Side-chain replacements in a nanobody against Cse60

The target is the sporulation protein Cse60 from the Bacillus cereus group: MLPLQVKLINSEFLDRGIEFEDAINVFCKTIEANGYEVTDIKYQMTYTPAEPSVSCSSEQVHTALIMYK

The starting design is a nanobody (VHH) of 124 residues: QVQLQESGGGLVQAGGSLRLSCTVSGRTGIDTQMGWFRQAAGKGREFVAAMAGFLREAYHTDSVKGRFTISKDSAKNTMYLQMNSLKPEDTAVYYCAHGKYNIHMDDPDVYDNWGQGTQVTVSS

All structures and outcomes here are computed predictions, and experiments might show something different. Residues are numbered sequentially along each chain, without an antibody numbering scheme.

The nanobody sits across a target helix and a neighboring loop. In CDR1, Ile30 rests against target Ile18, Asp22 and Val26, and Asp31 also meets that valine. In CDR2, Phe54 lies on target Ile18, Ala23 and Val26 and forms a backbone hydrogen bond with target Asp15. Binder Arg56 hydrogen-bonds to the target loop's backbone, while Glu57 forms a salt bridge with target Lys7. Framework residues Lys72 and Ser74 both engage target Asp15. In CDR3, Tyr101 covers target Phe27 and Thr30, and Ile103 reaches target Asn34, Tyr36 and Tyr68. This design is the first baseline, and each variant is compared with the best design up to that point.

1. Arg56His replaces the CDR2 arginine that hydrogen-bonds to the backbone of target Glu12, Phe13 and Leu14. The variant comes out behind in the prediction. It has no reliable modelled position on the target, but histidine may be too short to reproduce the arginine's side-chain bonds.

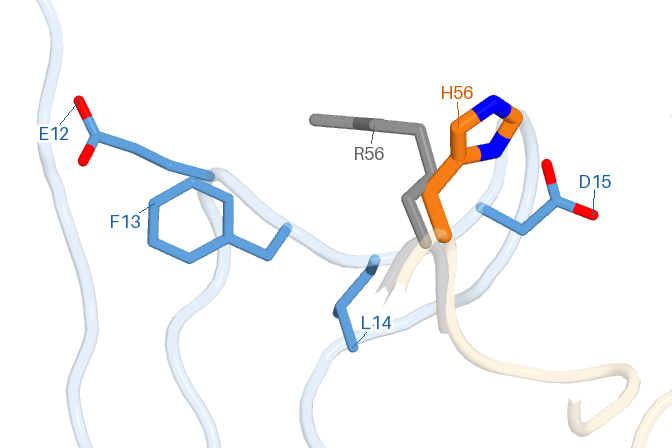
Arg56His beside target Glu12, Phe13 and Leu14, with the old side chain gray, the new one orange and target residues blue. In every panel, a dashed line is a polar contact in that particular model; the text follows the consensus of the predictions, so the two can differ.

2. Leu55Lys changes a CDR2 residue that grazes target Lys7 and the loop, while Tyr101His changes the ring lying on target Phe27 and Thr30. The pair is computed to be strongly unfavorable, and its placement is uncertain. Repulsion between the lysines and loss of nonpolar surface at binder position 101 are both plausible causes.

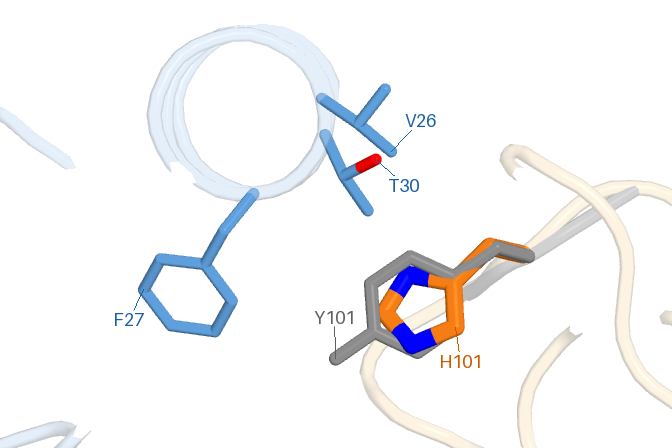
Tyr101His near target Val26, Phe27 and Thr30, with the variant laid onto the earlier design's pose.

3. Leu55Glu replaces the same leucine, which only brushes target Lys7, Phe13, Leu14 and Asp15. This variant is superior by the score and becomes the baseline. Glu55 forms a salt bridge with target Lys7, while binder Glu57 gives up its own and Phe54 leaves target Ile18. Position 55 seems the better place from which to offer that lysine a negative charge.

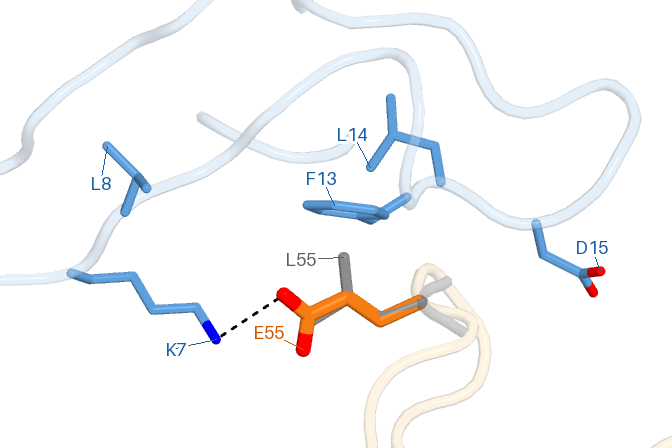
Leu55Glu with target Lys7, Phe13, Leu14 and Asp15.

4. Gly53Ser, Arg56Lys and Tyr101Val alter a CDR2 glycine close to target Asp15, the arginine bonded to the target loop, and the tyrosine on target Phe27 and Thr30. Together they come out far behind in the prediction, with no dependable pose. Lysine keeps the charge but lacks arginine's spread of hydrogen-bond donors, which may be part of the cost.

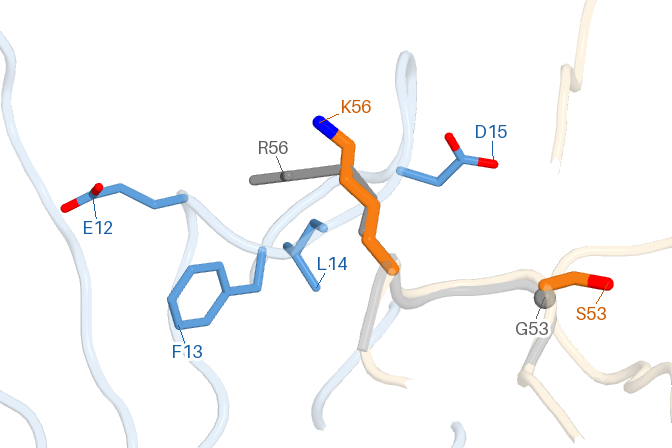
Arg56Lys and Gly53Ser along target Glu12 to Asp15.

5. Thr28Ile changes a CDR1 residue with no lasting target contact. It comes with Tyr101Leu, over target Phe27 and Thr30, and Ile103Leu, against target Ile31, Asn34, Tyr36 and Tyr68. The combination is computed to be favorable, and all three replacements are carried forward. Leu101 keeps only target Thr30, while Leu103 spans target Phe27, Thr30, Ile31, Asn34 and Tyr36. Binder Phe54 trades target Val26 for Leu14 and Phe27. The leucines may let the nonpolar side chains fit together better, though no single replacement can take the credit.

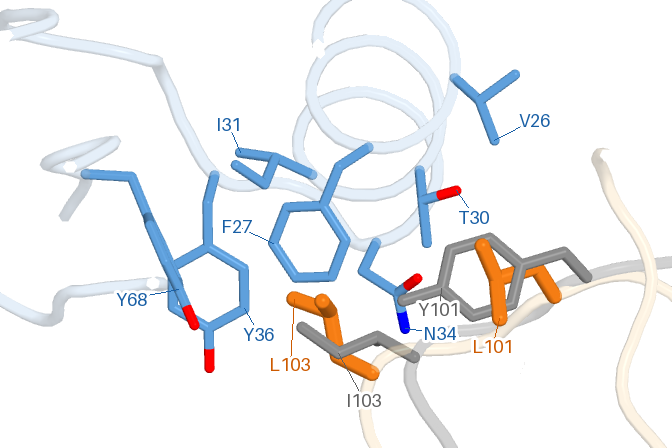
Ile103Leu and Tyr101Leu facing target Phe27, Thr30, Ile31, Asn34 and Tyr36.

6. His104Tyr replaces a CDR3 histidine in faint contact with target Asn34. The prediction puts it about level with the baseline, so histidine stays. Tyr104 adds a hydrogen bond to target Tyr36, which perhaps does little more than replace bonds to water.

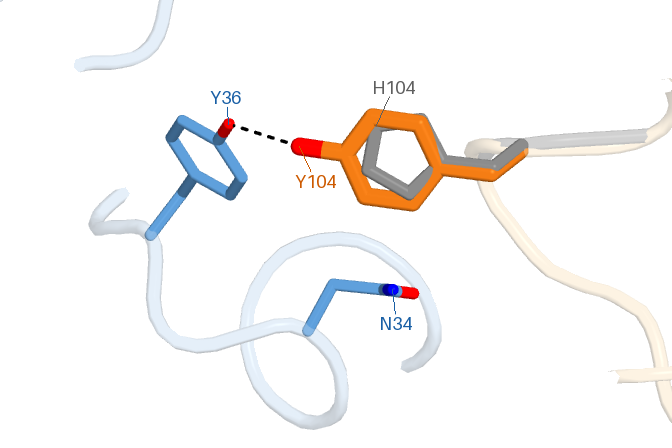
His104Tyr next to target Asn34 and Tyr36.

7. Glu55Leu, Leu101Tyr and Leu103Ile restore starting residues at sites that now contact target Lys7 and Leu14, target Thr30, and the target patch from Phe27 to Tyr36, respectively. By the score, the variant is far inferior. The salt bridge disappears, Tyr101 regains target Phe27, and Ile103 exchanges target Thr30 and Tyr36 for Tyr68 and a backbone hydrogen bond to Asn34. Only Thr28Ile now differs from the start, so it seems unable to sustain the earlier gains alone.

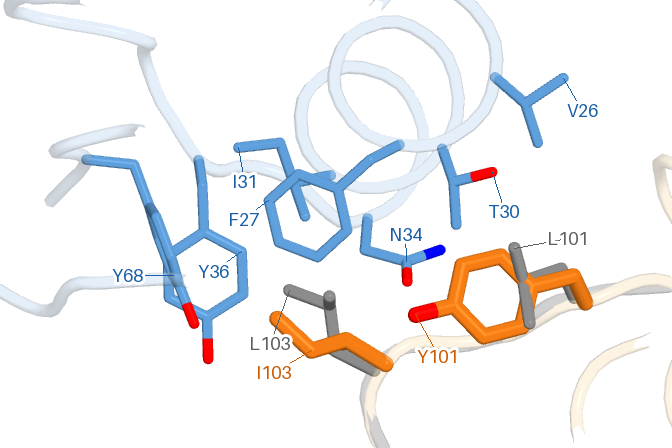
Leu103Ile and Leu101Tyr with target Phe27, Thr30, Asn34 and Tyr68.

8. Ile30Leu and Asp31Gly change the CDR1 residues that share target Val26, and Leu101Phe changes the leucine on target Thr30. This set is computed to be highly unfavorable. Leu30 keeps the isoleucine's partners, but Gly31 hardly reaches the valine. Phe101 meets target Phe27 while binder Phe54 loses it, suggesting that the two binder rings compete for space.

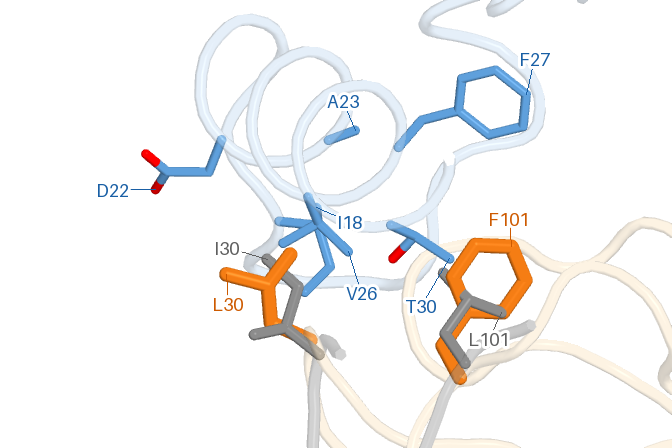
Ile30Leu and Leu101Phe against target Ile18, Asp22, Val26, Phe27 and Thr30.

9. Arg56Ser and Asn102Ser shorten the arginine on the target loop and a CDR3 asparagine hydrogen-bonded to target Asn34. The variant falls far behind in the prediction. Ser56 bonds to the backbone of target Phe13 but not Glu12 or Leu14, and Ser102 merely skims target Thr30. Both serines probably lack the reach for the original bonds.

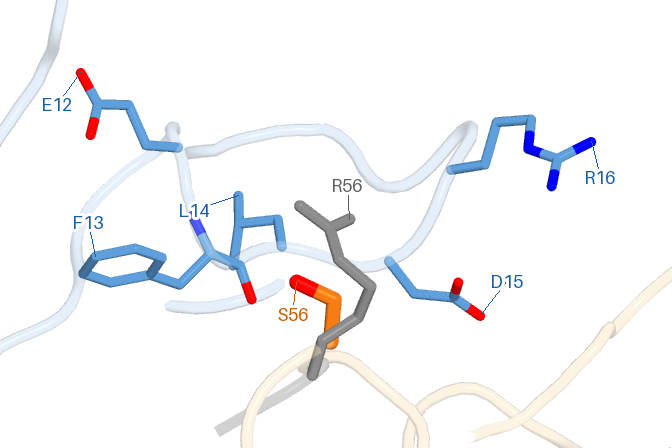
Arg56Ser beside target Glu12 to Arg16.

10. Phe54Tyr adds a hydroxyl to the ring nestled among target Leu14, Ala23 and Phe27, and Asn102Ile replaces the partner of target Asn34. The computed effect is very unfavorable. Tyr54 keeps its backbone bond but now lies on target Ala23 and Val26, and Ile102 loses the hydrogen bond. The hydroxyl may suit this nonpolar patch poorly, although either replacement could be responsible.

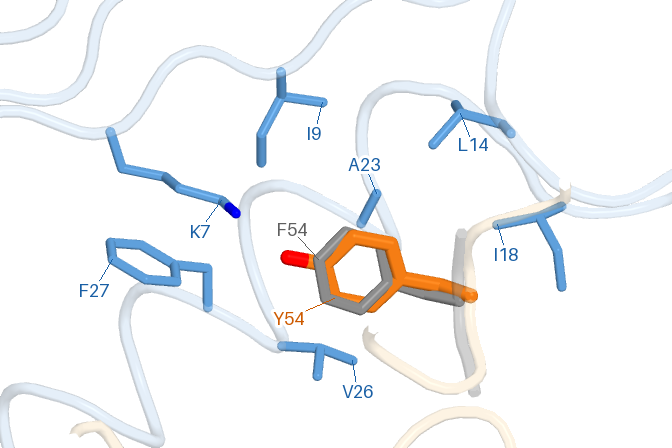
Phe54Tyr among target Leu14, Ala23, Val26 and Phe27.

11. Ile30Phe enlarges the residue on target Ile18, Asp22 and Val26, Glu55Asp shortens the partner of target Lys7, and Leu101Trp enlarges the residue on target Thr30. The result is greatly inferior by the score. No trustworthy pose emerges, so crowding by the two rings is only a possibility.

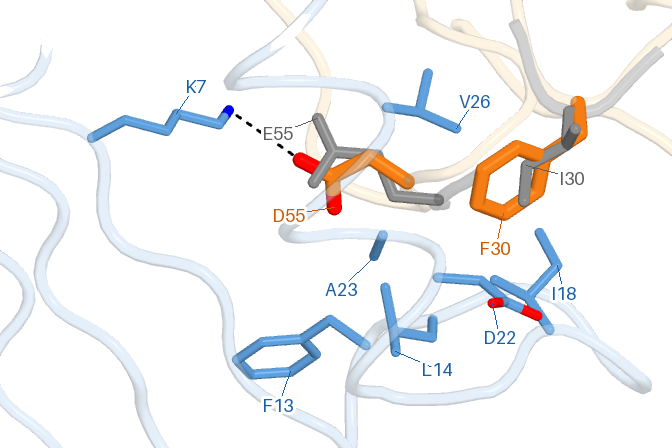
Ile30Phe and Glu55Asp with target Lys7, Leu14, Ile18, Asp22 and Val26.

12. Gly53Phe replaces the glycine near target Asp15, and Glu55Asp the glutamate on target Lys7 and Leu14. This pair comes out behind in the prediction. Phe53 makes only glancing contact with target Asp15 and Ile18, while Asp55 keeps target Leu14 but loses the salt bridge. Aspartate, one carbon shorter, likely cannot place its charge close enough.

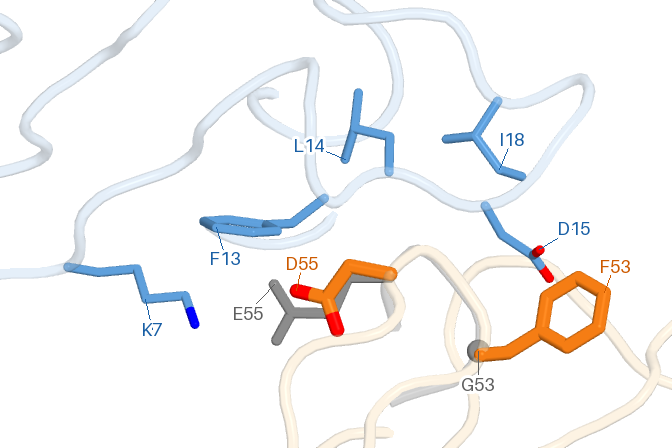
Glu55Asp and Gly53Phe near target Lys7, Leu14, Asp15 and Ile18.

13. Leu101Pro replaces the CDR3 leucine resting on target Thr30. It is computed to be strongly unfavorable, and the nanobody cannot be placed with confidence. Proline restricts the backbone and removes its amide hydrogen, which could distort CDR3.

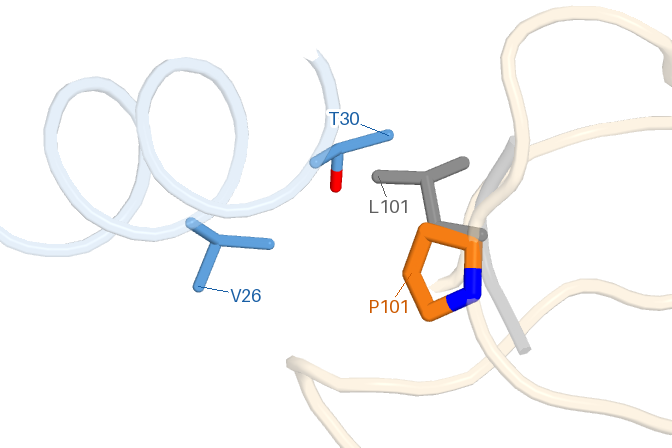
Leu101Pro beside target Val26 and Thr30.

14. Tyr59Gly removes a CDR2 side chain that hydrogen-bonds to target Lys7. The score is essentially unchanged, and the baseline keeps tyrosine. Gly59 has no persistent target contact. The lost bond appears dispensable, perhaps because binder Glu55 already pairs with that lysine.

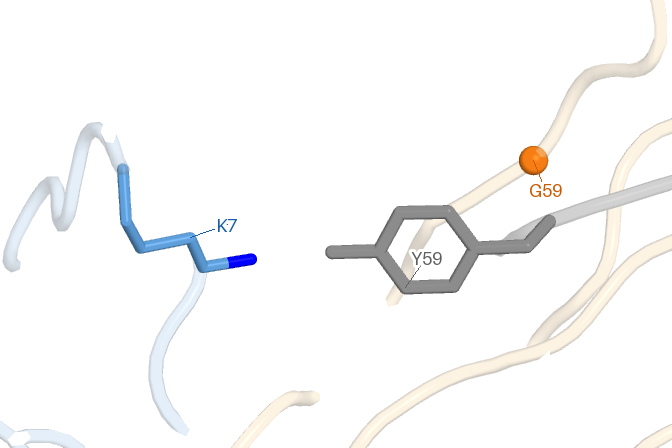
Tyr59Gly with target Lys7.

15. Arg56Val and Leu101Asp replace the arginine bonded to the target loop and the leucine on target Thr30. In the prediction, the variant comes out far behind. Val56 touches target Phe13 and Asp15 and keeps the bond between backbones, but its side chain cannot donate hydrogen bonds. Asp101 scarcely meets target Thr30 and Asn34. Losses at both sites probably contribute.

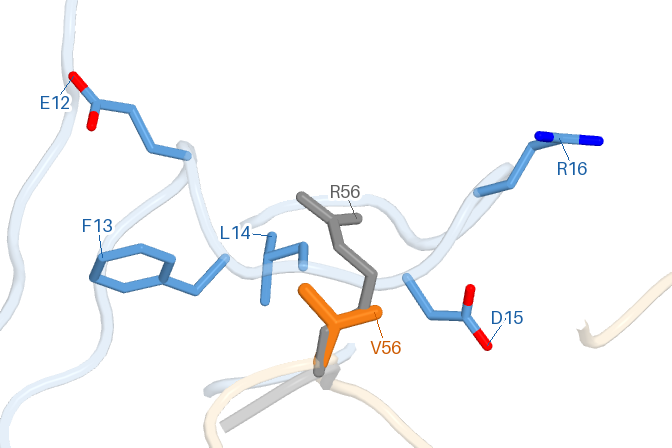
Arg56Val along target Glu12 to Arg16.

16. Leu101Phe and Leu103Pro change both CDR3 leucines, which together cover target Phe27, Thr30, Ile31, Asn34 and Tyr36. The variant is much inferior by the score. Phe101 lies on target Phe27 and Thr30, while Pro103 reaches only target Ile31, Tyr36 and Tyr68. Reduced coverage by position 103 or a reshaped CDR3 may explain the drop.

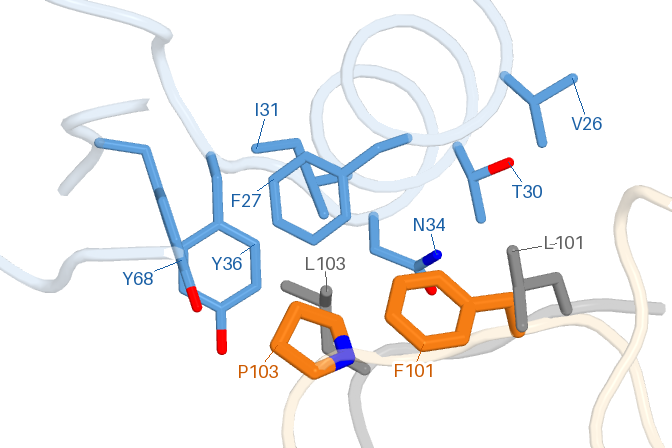
Leu103Pro and Leu101Phe facing target Phe27, Thr30, Ile31, Tyr36 and Tyr68.

17. Phe54Ile, Glu55Asp and Arg56Ile alter consecutive CDR2 residues that contact the target's nonpolar patch, its Lys7 and its loop backbone. The trio is computed to be very unfavorable. The bonds between backbones survive, but Ile54 rests only on target Val26, Asp55 lacks the salt bridge, and Ile56 makes no bonds to target Glu12 or Leu14. Backbone pairing alone appears insufficient.

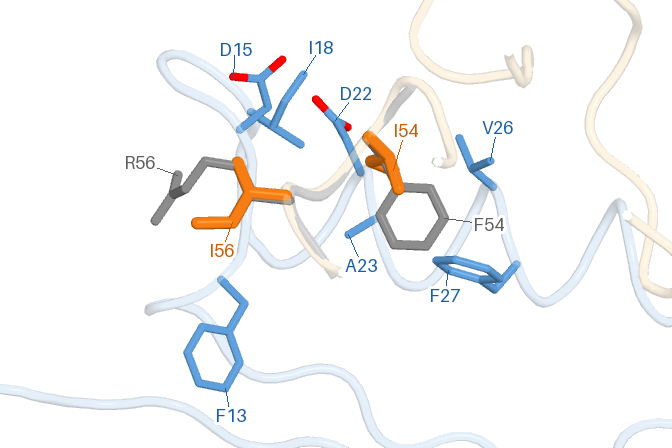
Phe54Ile and Arg56Ile with target Phe13, Asp15, Ala23, Val26 and Phe27.

18. Ile30Leu changes the residue on target Ile18, Asp22 and Val26, while Gly53Asn and Glu57Asp change residues that lightly touch target Asp15 and Phe13, respectively. The prediction places this variant far behind. Leu30 retains only target Ile18, and the other two gain no firm contact. Since Leu30 keeps all its partners in variant 8, its retreat here may depend on the accompanying replacements.

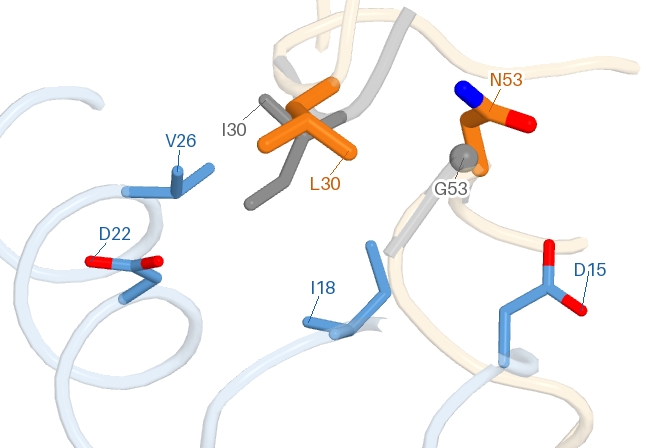
Ile30Leu and Gly53Asn near target Asp15, Ile18, Asp22 and Val26.

19. Gly53Ala and Glu57Ile replace the same two CDR2 residues at the fringes of target Asp15 and Phe13. The pair comes out ahead in the prediction and becomes the baseline. Ala53 still only grazes the aspartate, but Ile57 settles against target Phe13. Binder Arg56 shifts its packing from that phenylalanine to target Asp15 and forms a salt bridge there, and Phe54 gains target Ile9. A nonpolar neighbor plausibly suits target Phe13 better than a glutamate without a salt bridge, though neither replacement is tested alone.

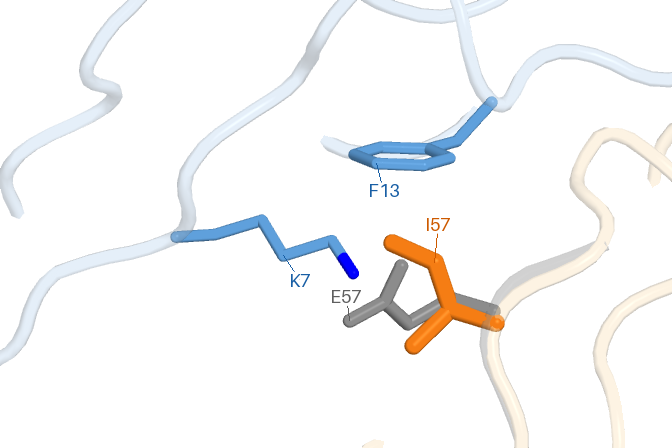
Glu57Ile beside target Lys7 and Phe13.

The best design overall is variant 19, which carries Thr28Ile, Gly53Ala, Leu55Glu, Glu57Ile, Tyr101Leu and Ile103Leu. It is far superior to the start by the score, and its interface is predicted with confidence.

Its sequence is: QVQLQESGGGLVQAGGSLRLSCTVSGRIGIDTQMGWFRQAAGKGREFVAAMAAFERIAYHTDSVKGRFTISKDSAKNTMYLQMNSLKPEDTAVYYCAHGKLNLHMDDPDVYDNWGQGTQVTVSS

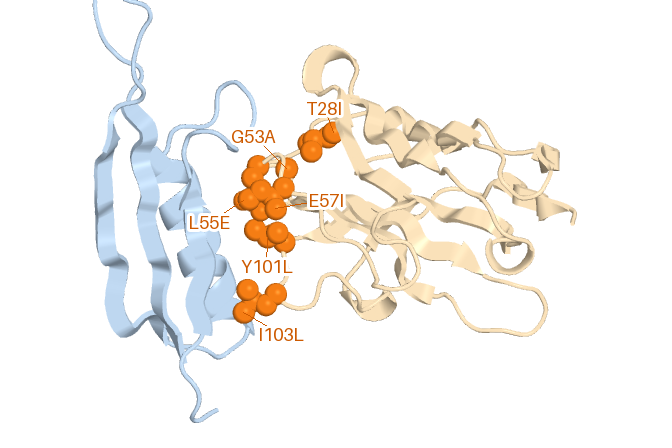
The whole final complex, with the target pale blue, the binder pale orange and side chains that differ from the start as orange spheres.

Against this target, the predictions favor a CDR2 that combines nonpolar packing with well-placed charges. That means phenylalanine at 54 for target Ile9, Leu14, Ala23 and Phe27, glutamate at 55 to reach target Lys7, and arginine at 56 for the target loop around Phe13 and Asp15. Single replacements support the choices at 55 and 56. A small alanine at 53 and a nonpolar isoleucine at 57 are favored as a pair.

Along the target helix, the favored binder has isoleucine at 30, leucines at 101 and 103, and asparagine at 102 to hydrogen-bond with target Asn34. Its framework Lys72 and Ser74 remain on target Asp15. Binder positions 59 and 104 tolerate the replacements tried, so a hydrogen bond gained or lost need not change predicted binding.

The predictions argue against giving up Arg56 or putting proline at 101 in the binder. With less certainty, because the evidence comes from combined replacements, they also disfavor aspartate or lysine at 55, aromatic rings at 101, proline at 103 and the substitutes tried for Phe54.